# Editing a minibinder against hemerythrin

The target is hemerythrin from Oceanospirillales, possibly a single domain of the protein.

Target sequence: MSVTETATDAAAADVLEAHNQPVLGHAIIDRDHAEATELLERLKTAEGSEFVTLFCELDDHLNAHFKRENTLMTLFSYPQQDEHSADHTRVLGDMARFRQRAEQGRIRFAKAYVSDQLPGWLGLHISTMDAALVRYVNEKS

Starting binder: SERAIERVALLPDPGLQKELFKALKEYEESEDESFTFNDLLKKLKKIAKKYGIDDFTRADYRLAVYEYISGGSEALETAVDYYERYERILKAN

Computed backbone of the complex, before any changes:
Amino acid sequence: MSVTETATDAAAADVLEAHNQPVLGHAIIDRDHAEATELLERLKTAEGSEFVTLFCELDDHLNAHFKRENTLMTLFSYPQQDEHSADHTRVLGDMARFRQRAEQGRIRFAKAYVSDQLPGWLGLHISTMDAALVRYVNEKS
Amino acid sequence: SERAIERVALLPDPGLQKELFKALKEYEESEDESFTFNDLLKKLKKIAKKYGIDDFTRADYRLAVYEYISGGSEALETAVDYYERYERILKAN
């Protein structure tokens, strides 16, 4: 499946709806959001080395997901690309700082970030910036 | 915005930053699961109050953590730079 695909993904939609997250109507983006949501849910109860493994998986996933969105924005000459990409860069910077410490066994602040800040940011980013991007892409497709 | 301005004002006091970073380091390195996040927040509030800050919040906590994990001496130097820039912005407006 390519980043330009606009089809729906029924399995991703089920996951997103179960977690009160929007289904945007782009199969690749919705799958990425569903996977991030499931990883975040698992992180809430993870401890020790399992937390580190899952946090690194989430960081890898967000990096890959944001690359797909950035590629999509470039491909469609998305007018709000600069603001959207800056939001990605800020979160990835935060993730990288927590990951570096988590890989050294220092997870207490990463746990607080995952429980206190990241879920709210993800929900807002999806429902505002990603929703606008997918609408724009669907109109051009 | 308003929180960012308040946080910048907190950071220019090297004694405050040093005590906050010490508490954050103790929490992060502690293996004592009975030392909870809420215990840490209470400790940070007591430190801030000692420096005349009665309204230390979760936003202040988040900023202090970001500066702490950005590398100690670099975090302190970065915070001073932000304070100087923010003062210039406030005076210009």
């Amino acid at each position: 499946m390519s980043v330009t695909e606009t089809a729906t993904d029924a399995a991703a939609a089920d996951v997103l709806e179960a977690h009160n997250q929007p289904v945007l109507g782009h199969a690749i983006i919705d799958r990425d959001h569903a996977e991030a949501t499931e990883l975040l849910e698992r992180l809430k109860t993870a401890e020790g080395s399992e937390f580190v493994t899952l946090f690194c998986e989430l960081d890898d996933h967000l990096n890959a997901h944001f690359k797909r969105e950035n590629t999509l924005m470039t491909l469609f000459s998305y007018p709000q690309q600069d603001e959207h990409s800056a939001d990605h860069t800020r979160v990835l910077g935060d993730m990288a700082r927590f990951r570096q410490r988590a890989e050294q066994g220092r997870i207490r602040f990463a746990k607080a970030y995952v429980s206190d800040q990241l879920p709210g940011w993800l929900g807002l980013h999806i429902s505002t910036m990603d929703a606008a991007l997918v609408r724009y892409v669907n109109e051009k497709s | 915005s308003e929180r960012a301005i308040e946080r910048v004002a907190l950071l220019p006091d090297p004694g405050l930053q040093k005590e906050l970073f010490k508490a954050l380091k103790e929490y992060e390195e502690s293996e004592d699961e009975s030392f909870t996040f809420n215990d840490l927040l209470k400790k940070l509030k007591k430190i801030a109050k000692k420096y005349g800050i009665d309204d230390f919040t979760r936003a202040d906590y988040r900023l202090a953590v970001y500066e702490y994990i950005s590398g100690g001496s670099e975090a302190l130097e970065t915070a001073v730079d932000y304070y100087e820039r923010y003062e210039r912005i406030l005076k210009a407006n």

All structures and binding outcomes here are computed predictions, not measurements.

## Binder helices 2 and 4

Trial 1, p.Glu28Ala, is predicted to weaken binding. On binder helix 2, Glu28 forms a salt bridge with target Arg101 and lies against Arg106 and Phe109. Alanine lacks both the charge and the reach, and the variant cannot be placed reliably on the target. The starting design remains the incumbent, the best so far.

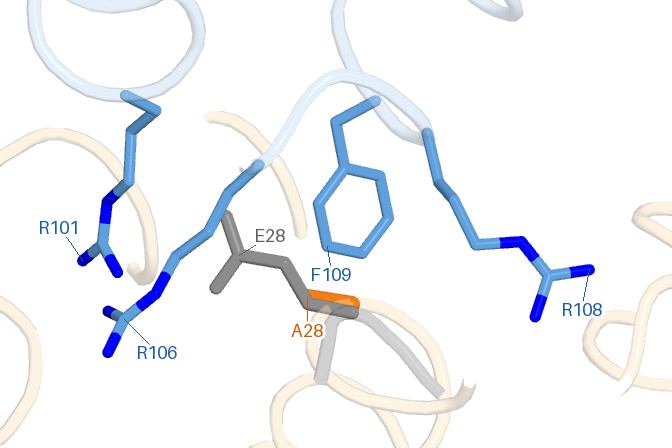
p.Glu28Ala near target Arg101, Arg106 and Phe109, with the old side chain gray, the new one orange and target residues blue. Dashes in these pictures mark polar contacts in a single prediction; the text goes by what most predictions agree on, which may be fewer bonds.

In trial 2, p.Arg62Ser raises predicted affinity and becomes the incumbent. The helix 4 arginine rests against target Gln117, whereas serine hydrogen-bonds to it. Binder Tyr82 also bonds to Gln117, while binder Glu74 and Asp81 pair with target Arg97 and Arg90, respectively. The smaller, uncharged side chain may allow a closer fit.

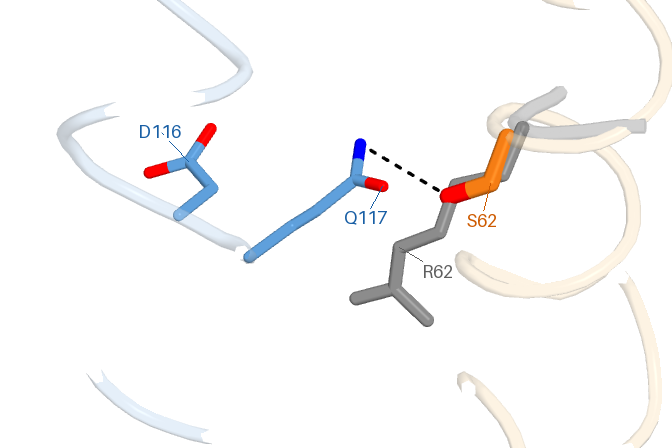
p.Arg62Ser beside target Asp116 and Gln117.

With p.Tyr27Leu, trial 3, predicted affinity falls sharply. Binder Tyr27 lies against target Arg108 and Phe109 and makes a backbone hydrogen bond to Arg108. Leucine keeps that bond and the Phe109 contact but no longer packs against the arginine, which probably favors a broad aromatic face. Tyrosine stays.

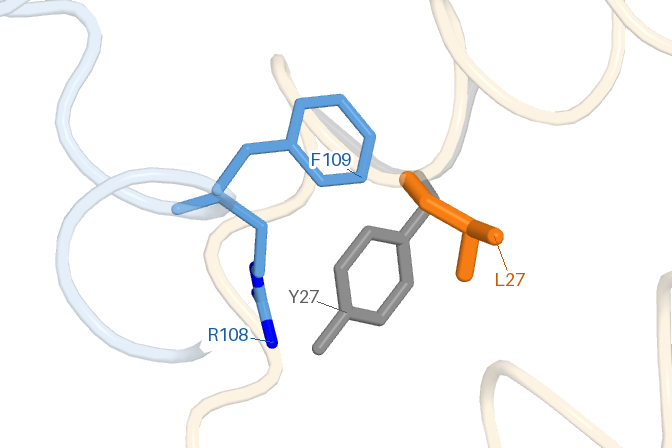
p.Tyr27Leu beside target Arg108 and Phe109.

## The interface margins and the Arg108 contact

Trial 4, p.Ala79Leu, is predicted to weaken binding greatly and is discarded. Neither side chain at this helix 5 position touches the target consistently. Yet binder Tyr82 loses its bond to target Gln117, and binder Arg85 leaves target Arg90 and Asp94. The extra bulk may disturb how the helix sits.

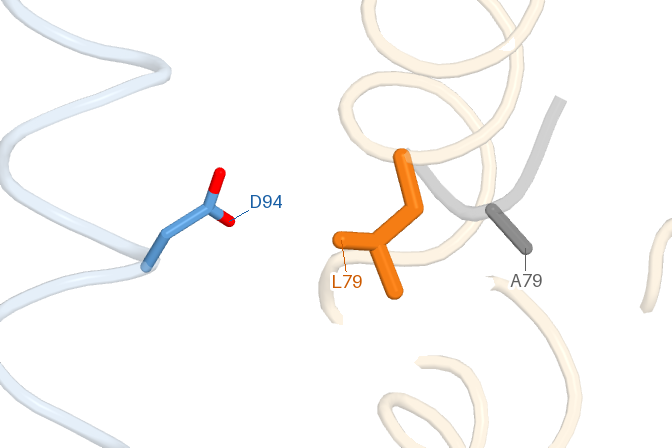
p.Ala79Leu with target Asp94.

Predicted affinity drops in trial 5, p.Phe37Asp, so the incumbent stands. Phe37, on binder helix 3, only grazes target Asp116, and aspartate makes no lasting contact. The binder shifts, losing its salt bridges to target Arg90 and Arg97 and Tyr82's bond to target Gln117. Losing the ring may alter its seating, perhaps compounded by charge repulsion.

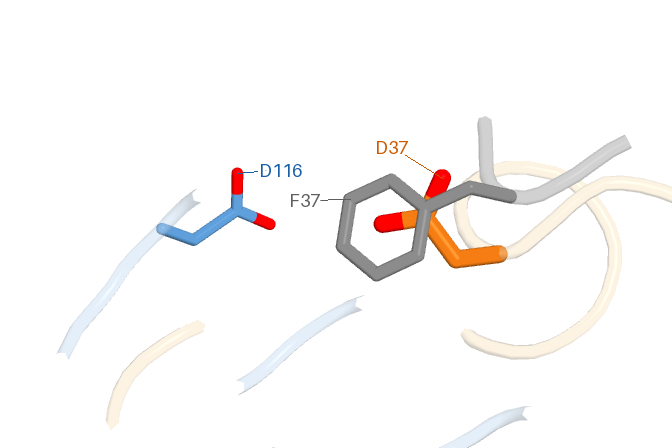
p.Phe37Asp near target Asp116.

Trial 6, p.Tyr27Arg, is predicted to weaken binding severely and is dropped. Where tyrosine covers target Arg108 and Phe109, arginine yields no dependable binding arrangement. It plausibly suffers both from lacking the ring and from bringing positive charge near Arg108.

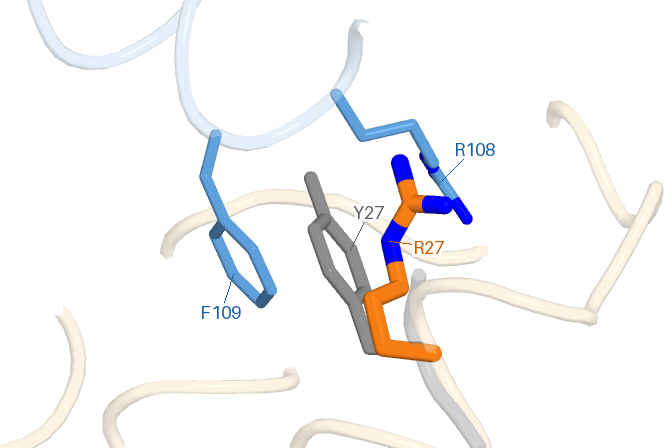
p.Tyr27Arg, overlaid on the incumbent's pose, beside target Arg108 and Phe109.

## Helix 5, its preceding loop and the Phe109 patch

Trial 7, p.Ile89Val, is predicted to strengthen binding and is carried forward. Both side chains sit against target Gly120 and Trp121, and binder Glu28 now gains a salt bridge to target Arg106. Valine may fit this surface more easily, though the unchanged local contacts do not explain the gain.

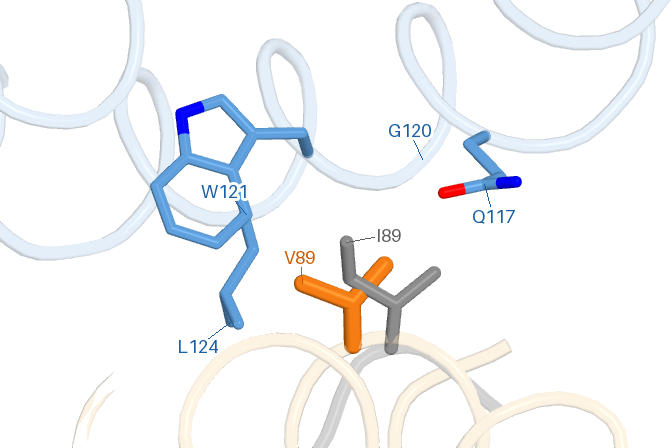
p.Ile89Val among target Gln117, Gly120, Trp121 and Leu124.

Predicted affinity rises with p.Glu74Leu in trial 8, giving a new incumbent. This loop glutamate no longer holds a steady target contact, and leucine merely brushes target Arg97. Meanwhile, binder Leu40 meets target Phe109, and binder Tyr66 packs against and hydrogen-bonds to target Asp94. The benefit may therefore be indirect.

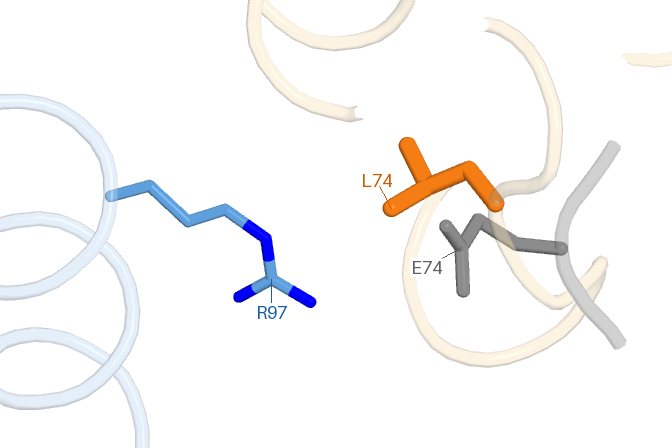
p.Glu74Leu near target Arg97.

In trial 9, p.Tyr82Met lowers predicted affinity and is set aside. Binder Tyr82 rests on target Asp94 and hydrogen-bonds to Gln117, while methionine holds neither. Binder Phe37 and Arg58 gain contacts around target Asp116, but these apparently cannot replace a ring and hydroxyl suited to this polar surface.

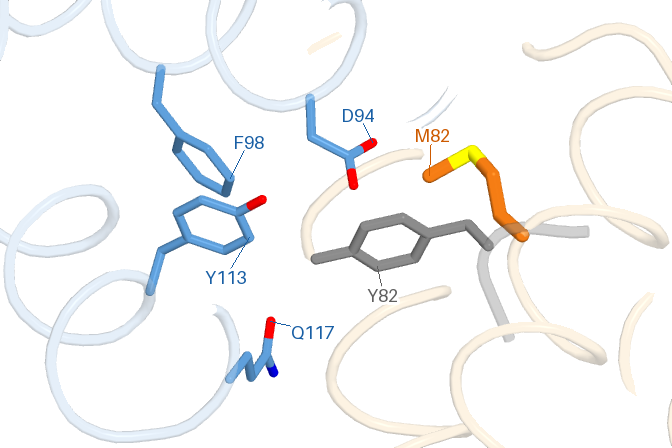
p.Tyr82Met among target Asp94, Phe98, Tyr113 and Gln117.

Trial 10, p.Leu24Trp, brings a steep fall in predicted affinity. Leu24, on binder helix 2, nestles against target Phe109, but with tryptophan no reliable complex emerges. The site probably needs a nonpolar group of about leucine's size, and leucine is retained.

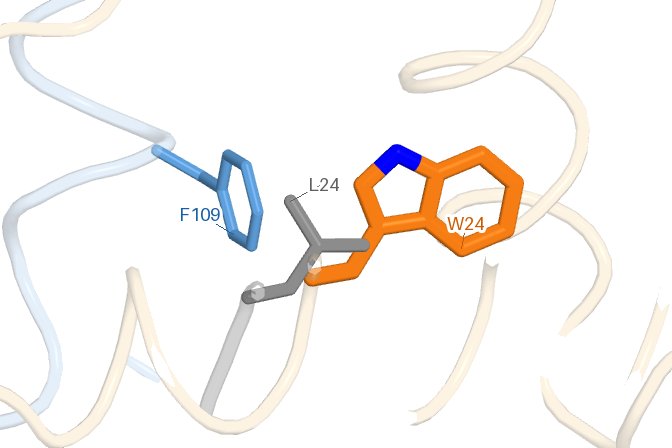
p.Leu24Trp beside target Phe109.

Trial 11, p.Arg85Met, is predicted to strengthen binding and becomes the incumbent. Binder Arg85 touches target Arg90 and forms a salt bridge with Asp94. Methionine gives up the bridge but lies against Asp87, Arg90, Val91 and Trp121. Elsewhere, binder Phe37 and Tyr61 gain contacts, while Leu40 and Tyr66 lose some. A flexible, nonpolar chain seems to suit Val91 and Trp121, and it removes a positive charge beside Arg90.

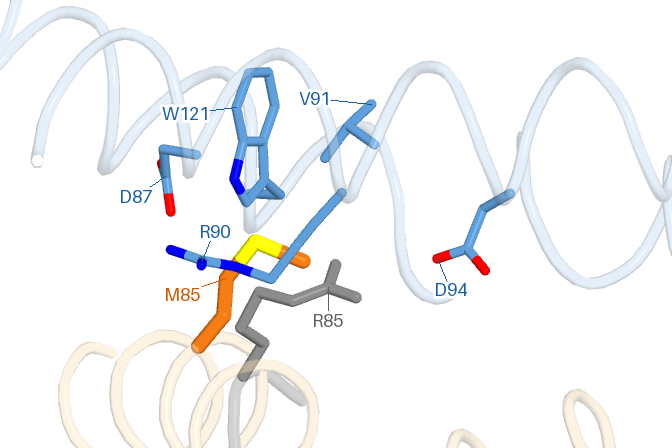
p.Arg85Met among target Asp87, Arg90, Val91, Asp94 and Trp121.

## Helix 2 and the target's arginines

Predicted affinity falls in trial 12, p.Glu28Gln, and glutamate stays. Binder Glu28 forms salt bridges with target Arg101 and Arg106. Glutamine still touches both, along with Phe109, and hydrogen-bonds to Arg101. Since it preserves the shape, this result and the alanine edit together suggest that the negative charge matters.

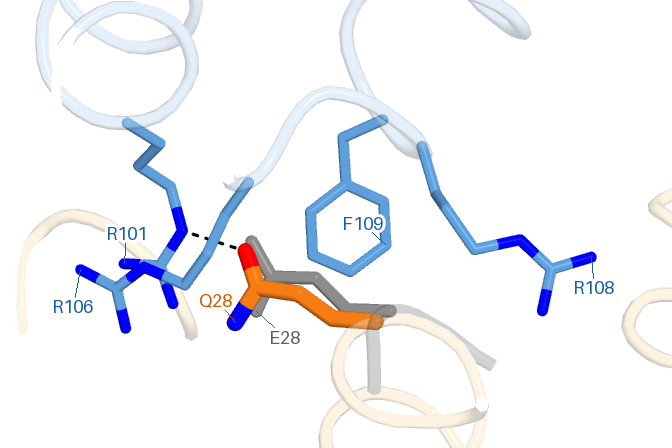
p.Glu28Gln among target Arg101, Arg106, Arg108 and Phe109.

Trial 13, p.Tyr27Met, is predicted to weaken binding and is not kept. Methionine retains tyrosine's backbone bond to target Arg108 and its packing against Arg108 and Phe109. Binder Ser30 and Glu33 gain polar contacts, while Tyr61 and Met85 lose some packing. The local contacts do not explain the decline, but all the replacements tried here lack an aromatic ring.

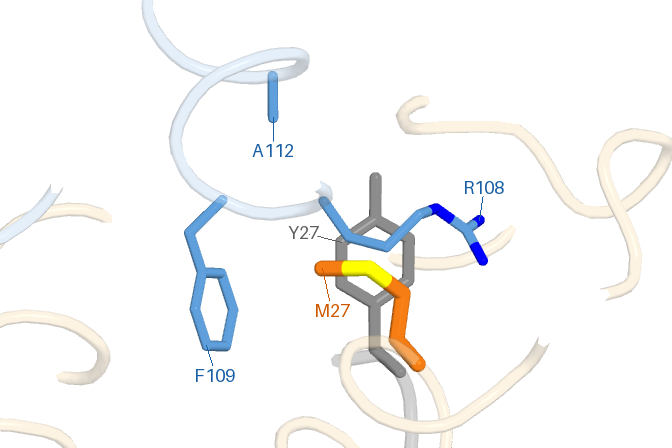
p.Tyr27Met beside target Arg108, Phe109 and Ala112.

With p.Glu29Asn, trial 14, predicted affinity is essentially unchanged, and the incumbent holds. Binder Glu29 forms a salt bridge with target Arg106, which asparagine only skims. The bridge seems dispensable, perhaps because neighboring Glu28 already engages that arginine.

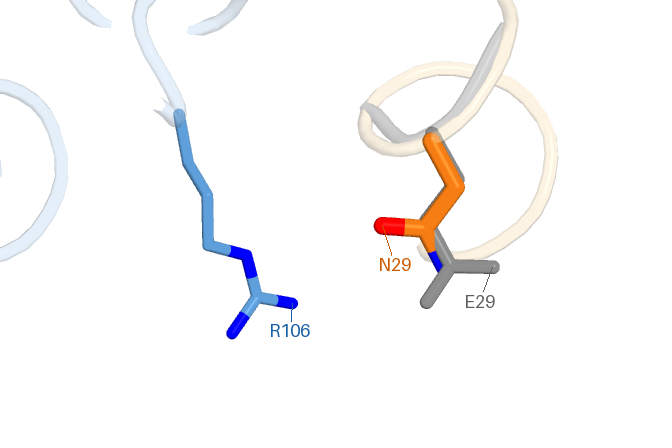
p.Glu29Asn beside target Arg106.

## Contacts around target Phe109 to Gln117

Trial 15, p.Tyr86Phe, is predicted to weaken binding substantially and is rejected. On binder helix 5, Tyr86 hydrogen-bonds to target Asp94 and Tyr113 and leans against Tyr113. Phenylalanine loses these contacts and rests on Gln117 instead, while binder Phe37 and Tyr61 disengage. Only the hydroxyl is removed, so its bonds probably anchor this region.

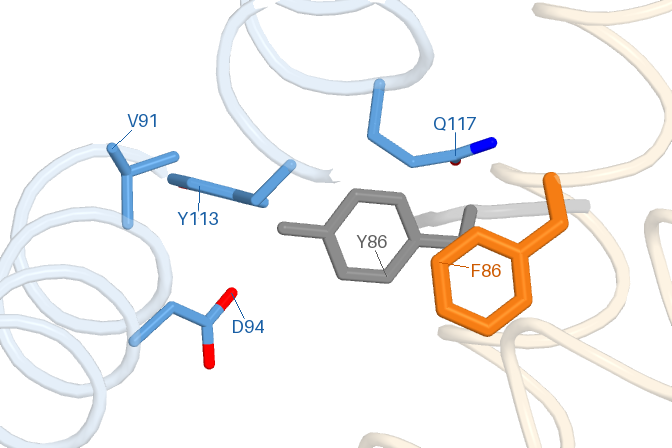
p.Tyr86Phe among target Val91, Asp94, Tyr113 and Gln117.

In trial 16, p.Leu24Asn cuts predicted affinity sharply, so leucine remains. Asparagine still touches target Phe109, but binder Tyr86 loses its bond to target Tyr113 and binder Met85 leaves target Asp87. A polar amide is probably a poor partner for the phenyl ring. Together with the tryptophan result, this suggests that both size and nonpolar character count.

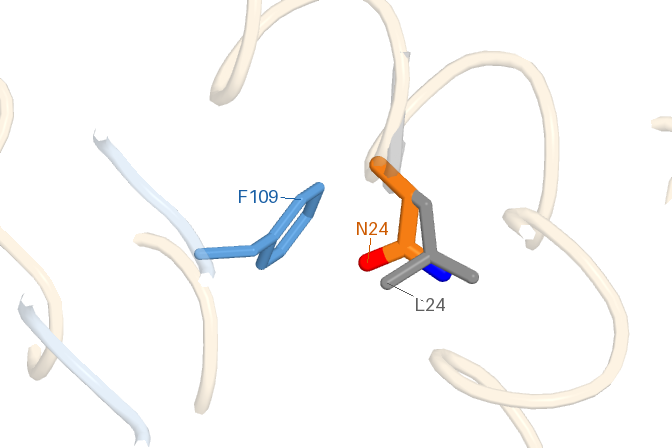
p.Leu24Asn beside target Phe109.

Trial 17, p.Phe37Lys, produces a large fall in predicted affinity and is discarded. Binder Phe37 now packs against target Ala112 and Asp116. Lysine forms a salt bridge with Asp116 but leaves Ala112, and binder Tyr82 loses its hydrogen bond to target Asp94. Since either charge fares worse here, the nonpolar ring appears more valuable than charge pairing.

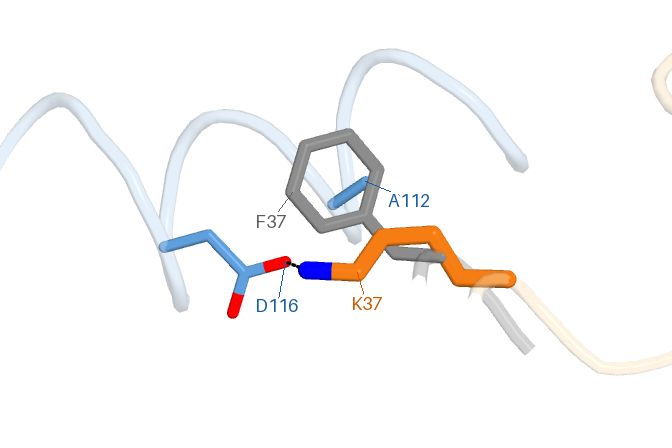
p.Phe37Lys beside target Ala112 and Asp116.

## The interface as a whole

The best design carries p.Arg62Ser, p.Glu74Leu, p.Arg85Met and p.Ile89Val. It is predicted to bind far more strongly than the starting design, with a confidently modelled interface.

Final binder: SERAIERVALLPDPGLQKELFKALKEYEESEDESFTFNDLLKKLKKIAKKYGIDDFTRADYSLAVYEYISGGSLALETAVDYYEMYERVLKAN

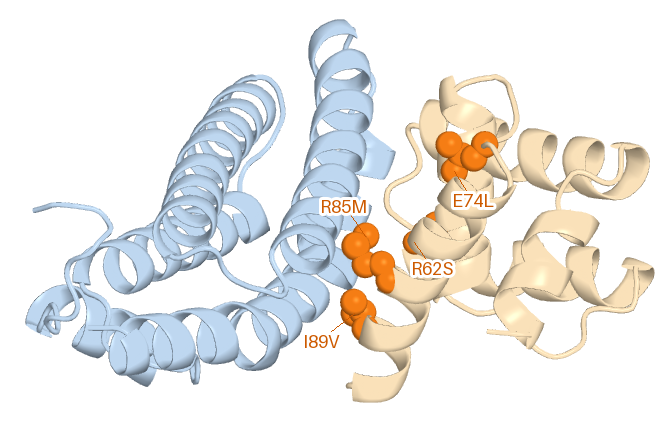
The final complex, with the target pale blue, the binder pale orange and the side chains that differ from the start as orange spheres.

Around target Phe109, the predictions favor a medium-sized nonpolar side chain at binder position 24 and an aromatic ring at 27 that also covers target Arg108. Binder Val65, Tyr68 and Ile69, left untested, extend this packing toward target Phe98. Target Arg101 and Arg106 call for an acid at binder position 28, whereas the acid at 29 appears optional.

Along the target's helices, the predictions favor binder Tyr82 and Tyr86 for hydrogen bonding around target Asp94 and Tyr113, and a small polar Ser62 facing target Gln117. The surface around target Trp121 prefers nonpolar binder Met85 and compact Val89. Binder Phe37 suits target Ala112 and Asp116, and leucine is favored over glutamate at binder position 74.

The changes to avoid are added bulk at binder positions 24 and 79, a polar group at 24, either charge at 37, a neutral residue at 28, and loss of tyrosine at 27, 82 or 86. A salt bridge alone is a poor guide: predicted affinity rises when position 85 trades one for packing, and falls when position 37 gains one at the cost of its ring.